Engineer: The target is an SprT-like domain-containing protein from Chloroflexota.

Target sequence: MPLATDAPALLSSAVRDLAYYLDQIWQNYFVDIARVNDVHIDYCYPWKSRLGLIRLSLDQKSTFIGINSLLQLRQVPEYVLVTTIAHELTHYAHGFGSPLPRACKHPHANKVVERELERRNLGEQLRCTDAWIDKYWYPFYDAQHAMICSVRSAQRKQKVLQRG

Starting minibinder: SRRRRRRRMFGPDLTEEDIREMDDDYEDYAELLASLEAMLANGEELTPDQRRALLIVKIYIAFYEILKEYYLPPQ

Every structure and binding outcome here is a prediction from a modelled interface, with nothing measured.

What happens to binding with M9→V in the binder?

Analyst: It likely stays put, so the start remains the incumbent. M9, in the first helix, lies against target S49, L51 and I133 and forms backbone hydrogen bonds with L51 and G52. The shorter valine touches target R50 instead and pairs its backbone with S49 and L51. Keeping some backbone pairing may make up for the lost reach.

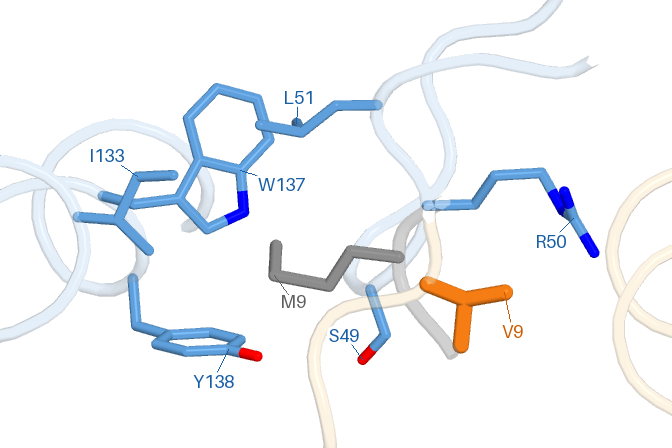
Binder M9→V, with the old side chain gray, the new one orange and target residues, including S49, R50 and L51, blue. These views use one predicted model apiece and draw its polar contacts as dashes; the discussion ignores those that don't recur across predictions.

Engineer: If the F10→R design were built, would it beat the incumbent?

Analyst: Probably not; they'd be even. This loop phenylalanine rests against target L51, T84 and H87. Arginine keeps those neighbours, perhaps because its long hydrocarbon stem can stand in for the ring.

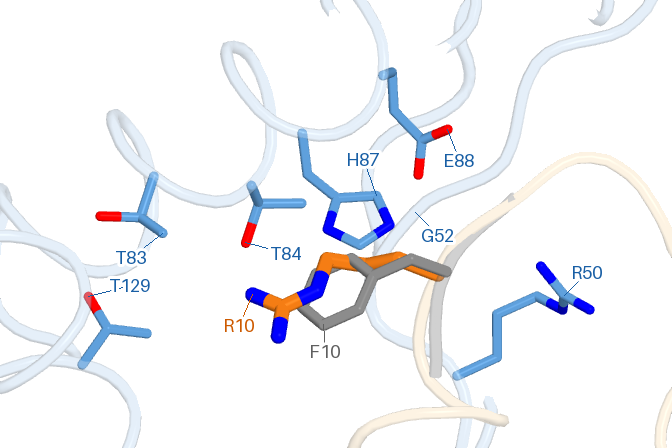
Binder F10→R with target T84, H87 and E88.

Engineer: Does a design with E16→P and L67→I retain less predicted affinity than the incumbent?

Analyst: No, it is expected to retain about the same. Neither position 16 in the second helix nor position 67 in the third makes a lasting target contact, before or after.

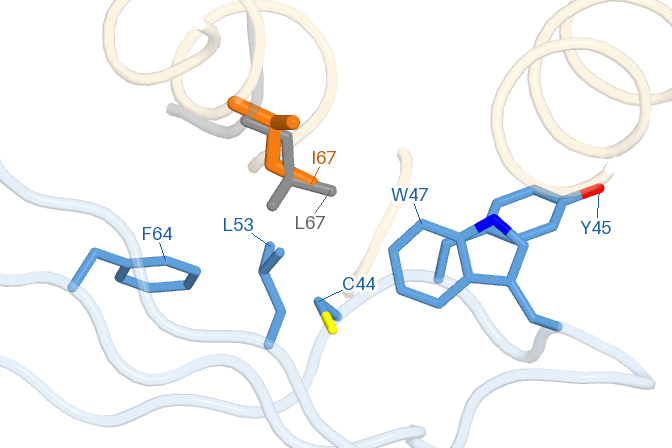
Binder L67→I with target L53 and F64.

Engineer: What happens to binding with E21→F and D28→Y?

Analyst: It likely goes down. Both sit in the second helix. F21 still touches target Y45 but loses the backbone hydrogen bond to it and the contact with W47. Y28 stays against target R152 but, being uncharged, gives up the salt bridge to R156. These polar losses may explain the drop, though neither substitution is tested alone.

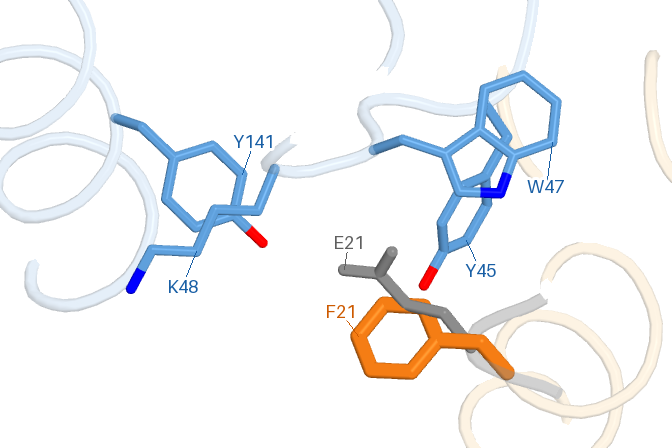
Binder E21→F with target Y45, W47 and K48.

Engineer: Would F10→E outdo the incumbent?

Analyst: Probably not; they'd be level. Glutamate gives up the ring's contacts with target L51, T84 and H87, while its backbone bonds to R50. Nearby, binder G11 and P12 gain backbone hydrogen bonds to target H108 and I54, and binder D13 gains a salt bridge to target R55. The loop seems able to compensate by rearranging.

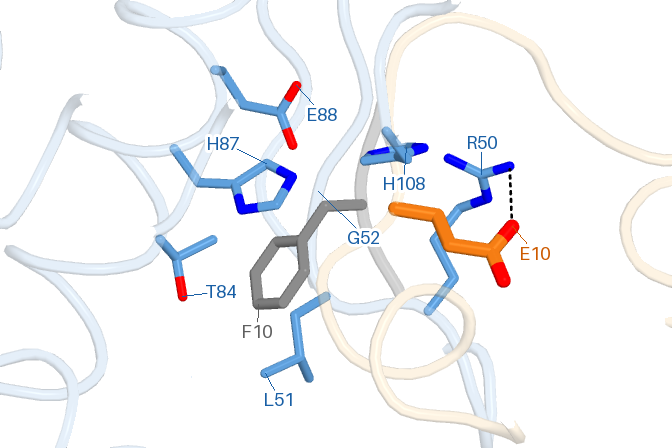
Binder F10→E with target R50, L51, T84 and H87.

Engineer: Is Y70→E expected to retain less affinity?

Analyst: No, the prediction is about the same. Binder Y70, late in the third helix, nestles against target R55, L56, S57 and F64, with hydrogen bonds to R55 and S62. Glutamate keeps none of this. The contacts don't explain why so much can go without a penalty.

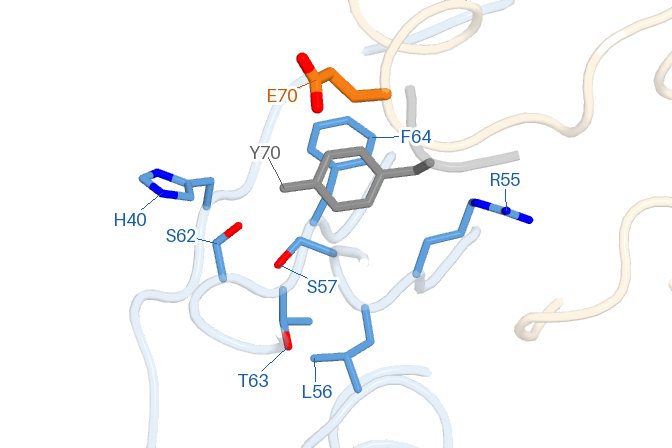
Binder Y70→E with target R55, S57, S62 and F64.

Engineer: What do I56→Y and Y70→M do to binding?

Analyst: It likely holds steady. In the third helix, I56 fits among target P46, L70 and I148, a hydrophobic patch where the larger tyrosine contacts only I148. M70 keeps target R55 and F64 but has no hydroxyl to bond with S62. New hydrogen bonds from binder D18 and E21 to target S49 and K48 may offset the losses.

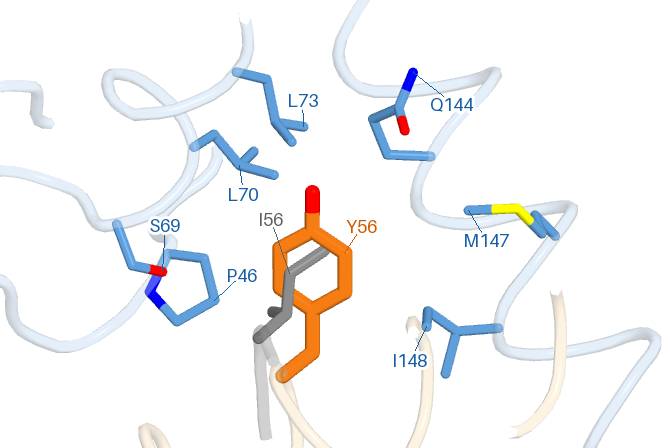
Binder I56→Y with target P46, L70 and I148.

Engineer: Assuming M9→F were built, would it beat the incumbent?

Analyst: Probably not; they'd tie. Phenylalanine preserves methionine's contacts and backbone pairing and also reaches target W137 and Y138. Aromatic neighbours suit a ring, but since valine also ties, side-chain size appears to matter little here.

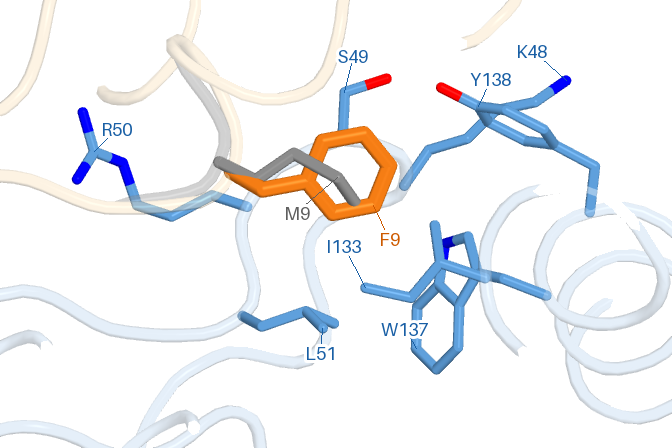
Binder M9→F with target L51, I133, W137 and Y138.

Engineer: Does Y71→M leave less predicted affinity?

Analyst: No, it likely keeps about as much. Y71, at the end of the third helix, leans on target L53 and R55, whereas methionine only grazes R55. The backbone of binder P12 picks up a hydrogen bond to that arginine, possibly compensating.

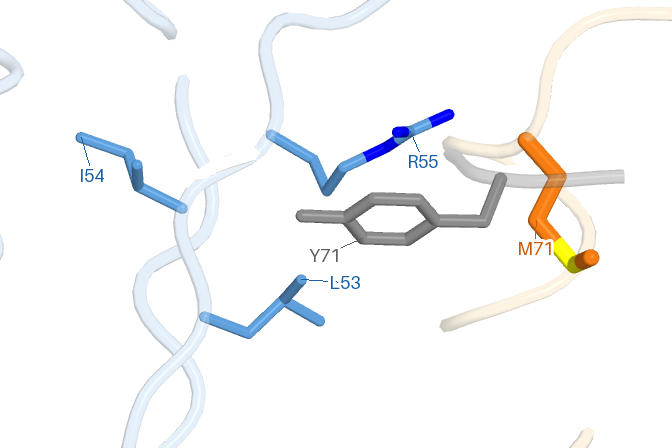
Binder Y71→M with target L53, I54 and R55.

Engineer: How does binding respond to F10→P with L36→N?

Analyst: It likely falls. Proline trades target L51, T84 and H87 for contact with R50 and a backbone bond to H108, and binder M9 loses its backbone pairing with target L51. In the second helix, N36 hydrogen-bonds to target Q155, which leucine simply touched. Since position 10 tolerates arginine and glutamate, proline's rigid backbone is a plausible cause, but its effect can't be separated from that of N36.

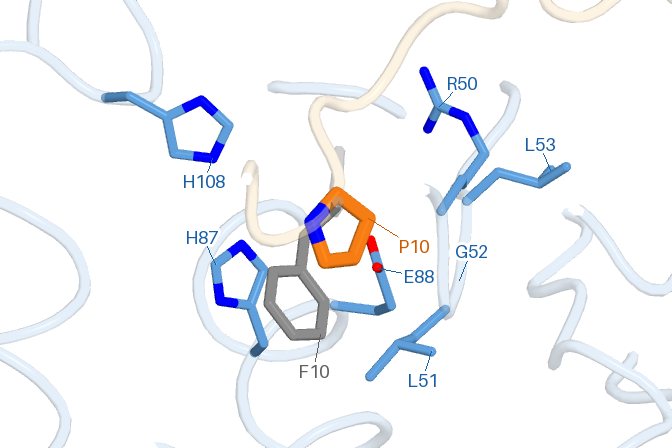
Binder F10→P with target R50, L51, H87 and H108.

Engineer: Would R5→L with L36→M beat the incumbent?

Analyst: Probably not; it would fall short. R5, in the first helix, only brushes target Y138, and leucine finds no stable partner. M36 keeps just a glancing contact with target Q155. Looser packing there or the lost charge could matter, but these small changes don't clearly explain the result.

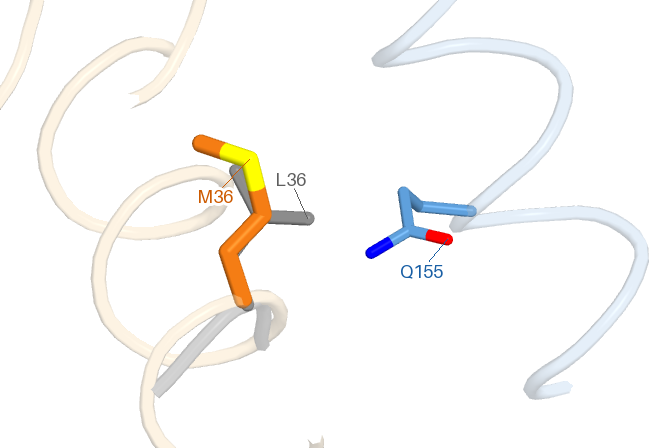
Binder L36→M with target Q155.

Engineer: Does I59→S retain less predicted affinity than the incumbent?

Analyst: No, it is predicted to hold far more, and it becomes the incumbent. I59, in the third helix, presses against target Y43, C44 and S69. Serine keeps only Y43, but the backbone of binder I56 now hydrogen-bonds to target S69. Farther away, binder P12 gains contact with target H91 and a backbone bond to R55. The branched isoleucine may crowd this partly polar spot, so that a small side chain lets the helix settle better.

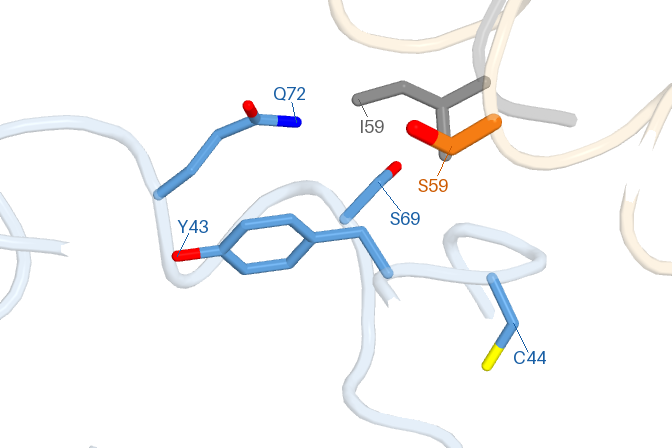
Binder I59→S with target Y43, C44, S69 and Q72.

Engineer: With S59 carried forward, what happens to binding on adding R5→N?

Analyst: It likely stays put. Neither arginine nor asparagine at this first-helix position holds a consistent target contact in this background, so the incumbent keeps R5.

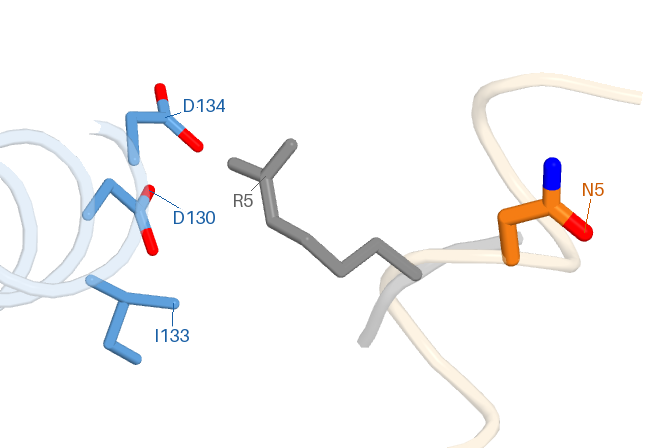
Binder R5→N with target D130, I133 and D134.

Engineer: If R7→I and D13→N were built in, would that design beat the incumbent?

Analyst: Probably not; it would trail. R7 lies against target H108, whereas isoleucine contacts I133 and W137, which suggests the first helix shifts toward that hydrophobic surface. In the loop, N13 keeps the backbone bond to target R50 but removes a negative charge near it. Either substitution could be responsible.

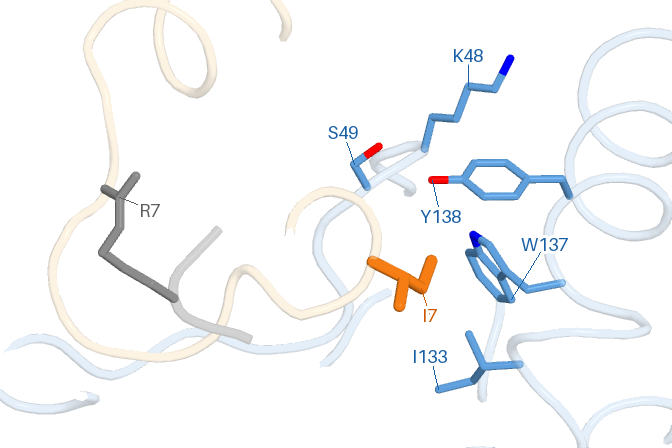
Binder R7→I, with the old binder laid onto the new pose, beside target I133, W137 and Y138.

Engineer: Is M9→F with G11→S expected to retain less affinity?

Analyst: Yes, it likely retains less. F9 again adds target W137 and Y138. In the loop, S11 keeps glycine's backbone bond to target R50 but loses the one to E88, and binder P12 loses its bond to target R55. M9→F alone is neutral, albeit before S59, so suspicion falls on S11. Glycine may allow a backbone shape or close approach that serine hinders.

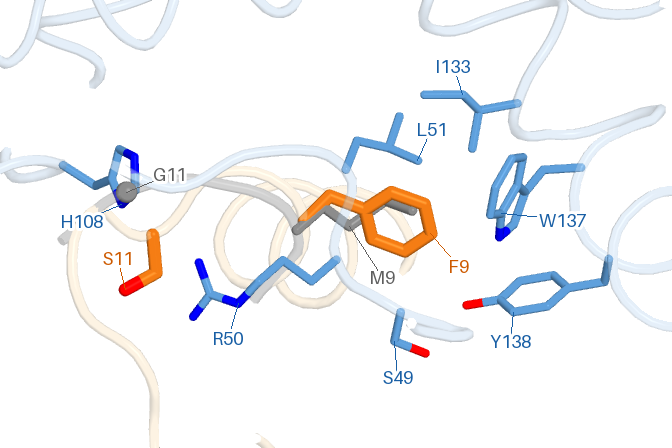
Binder M9→F and G11→S with target R50, L51, H108 and W137.

Engineer: What happens to binding with R3→E and Y70→R?

Analyst: It likely goes up, making this the incumbent. R3, in the first helix, only skims target H108, K111 and E114. Glutamate settles against the positive K111, though close to the like-charged E114. Binder R2 also gains contact with target D130, and binder R5 forms a salt bridge and a hydrogen bond with it.

In the S59 background, binder Y70 has already left its original site and pairs its backbone with target L58, as R70 does too. Better seating of the first helix is thus a reasonable inference, but the gain belongs to the pair.

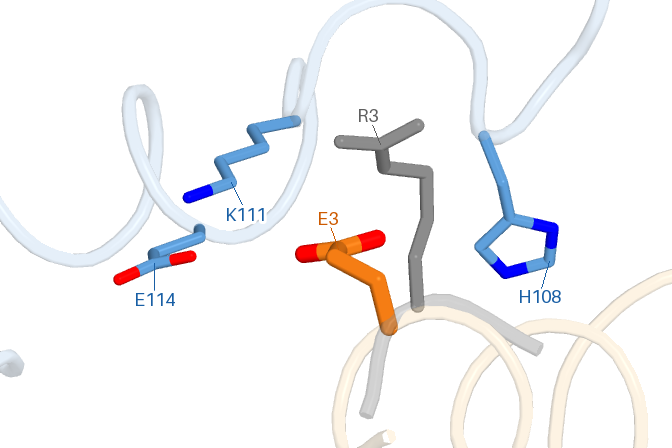
Binder R3→E with target H108, K111 and E114.

Engineer: Would adding P12→I and E21→D beat that incumbent?

Analyst: Probably not; it would fall far short. I12 keeps proline's contacts with target I54, H91 and P107 and adds F96, but loses the backbone bond to R55. The shorter D21 holds target Y45 while losing W47 and the hydrogen bond to K48's backbone. Binder R2 and E3 also lose their packing against target D130 and K111. Proline's stiffness and glutamate's reach may both matter, in unknown shares.

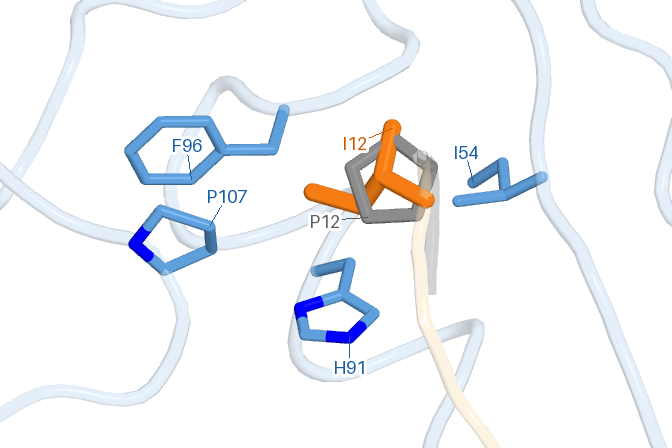
Binder P12→I with target I54, H91, F96 and P107.

Engineer: Which design is best overall?

Analyst: The one carrying R3→E, I59→S and Y70→R. It is predicted to bind far better than the start, with a confidently modelled interface.

Final sequence: SRERRRRRMFGPDLTEEDIREMDDDYEDYAELLASLEAMLANGEELTPDQRRALLIVKSYIAFYEILKERYLPPQ

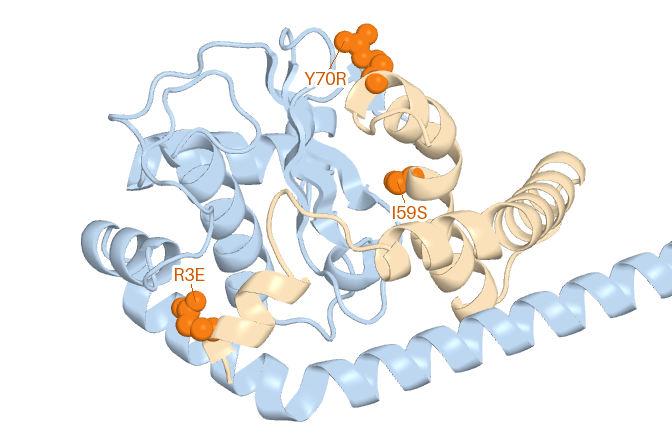
The final complex, with the target pale blue, the binder pale orange and the side chains from R3→E, I59→S and Y70→R as orange spheres.

Engineer: What does this target want from a binder?

Analyst: The predictions favor a charged first helix, with binder R2, R5 and R6 facing the acidic patch around target D130 and D134, and binder E3 beside target K111. Binder residues 9 to 13 then attach through backbone hydrogen bonds. Positions 9 and 10 accept varied side chains, while G11 and P12 look worth keeping.

In the second helix, the favored design has acidic side chains: binder D18 at target R50, binder E21 reaching target W47 and K48, and binder D28 and E31 at target R156. Binder L32 and L36 add packing around target Q155. In the third helix, binder I56 fills a hydrophobic patch, and the clearest single preference is for small, polar serine over isoleucine at position 59. Binder Y71 ends up against target R55 and F64, although neither tyrosine at 70 or 71 is essential in the starting design.

The predictions argue against proline at binder position 10, replacing G11 or P12, shortening E21, and swapping the acids at 21 and 28 for aromatics. Designs that replace L36, neutralize D13 or put hydrophobic residues at 5 or 7 also fare worse. Each of these cautions comes from paired substitutions, so none is established for one position alone.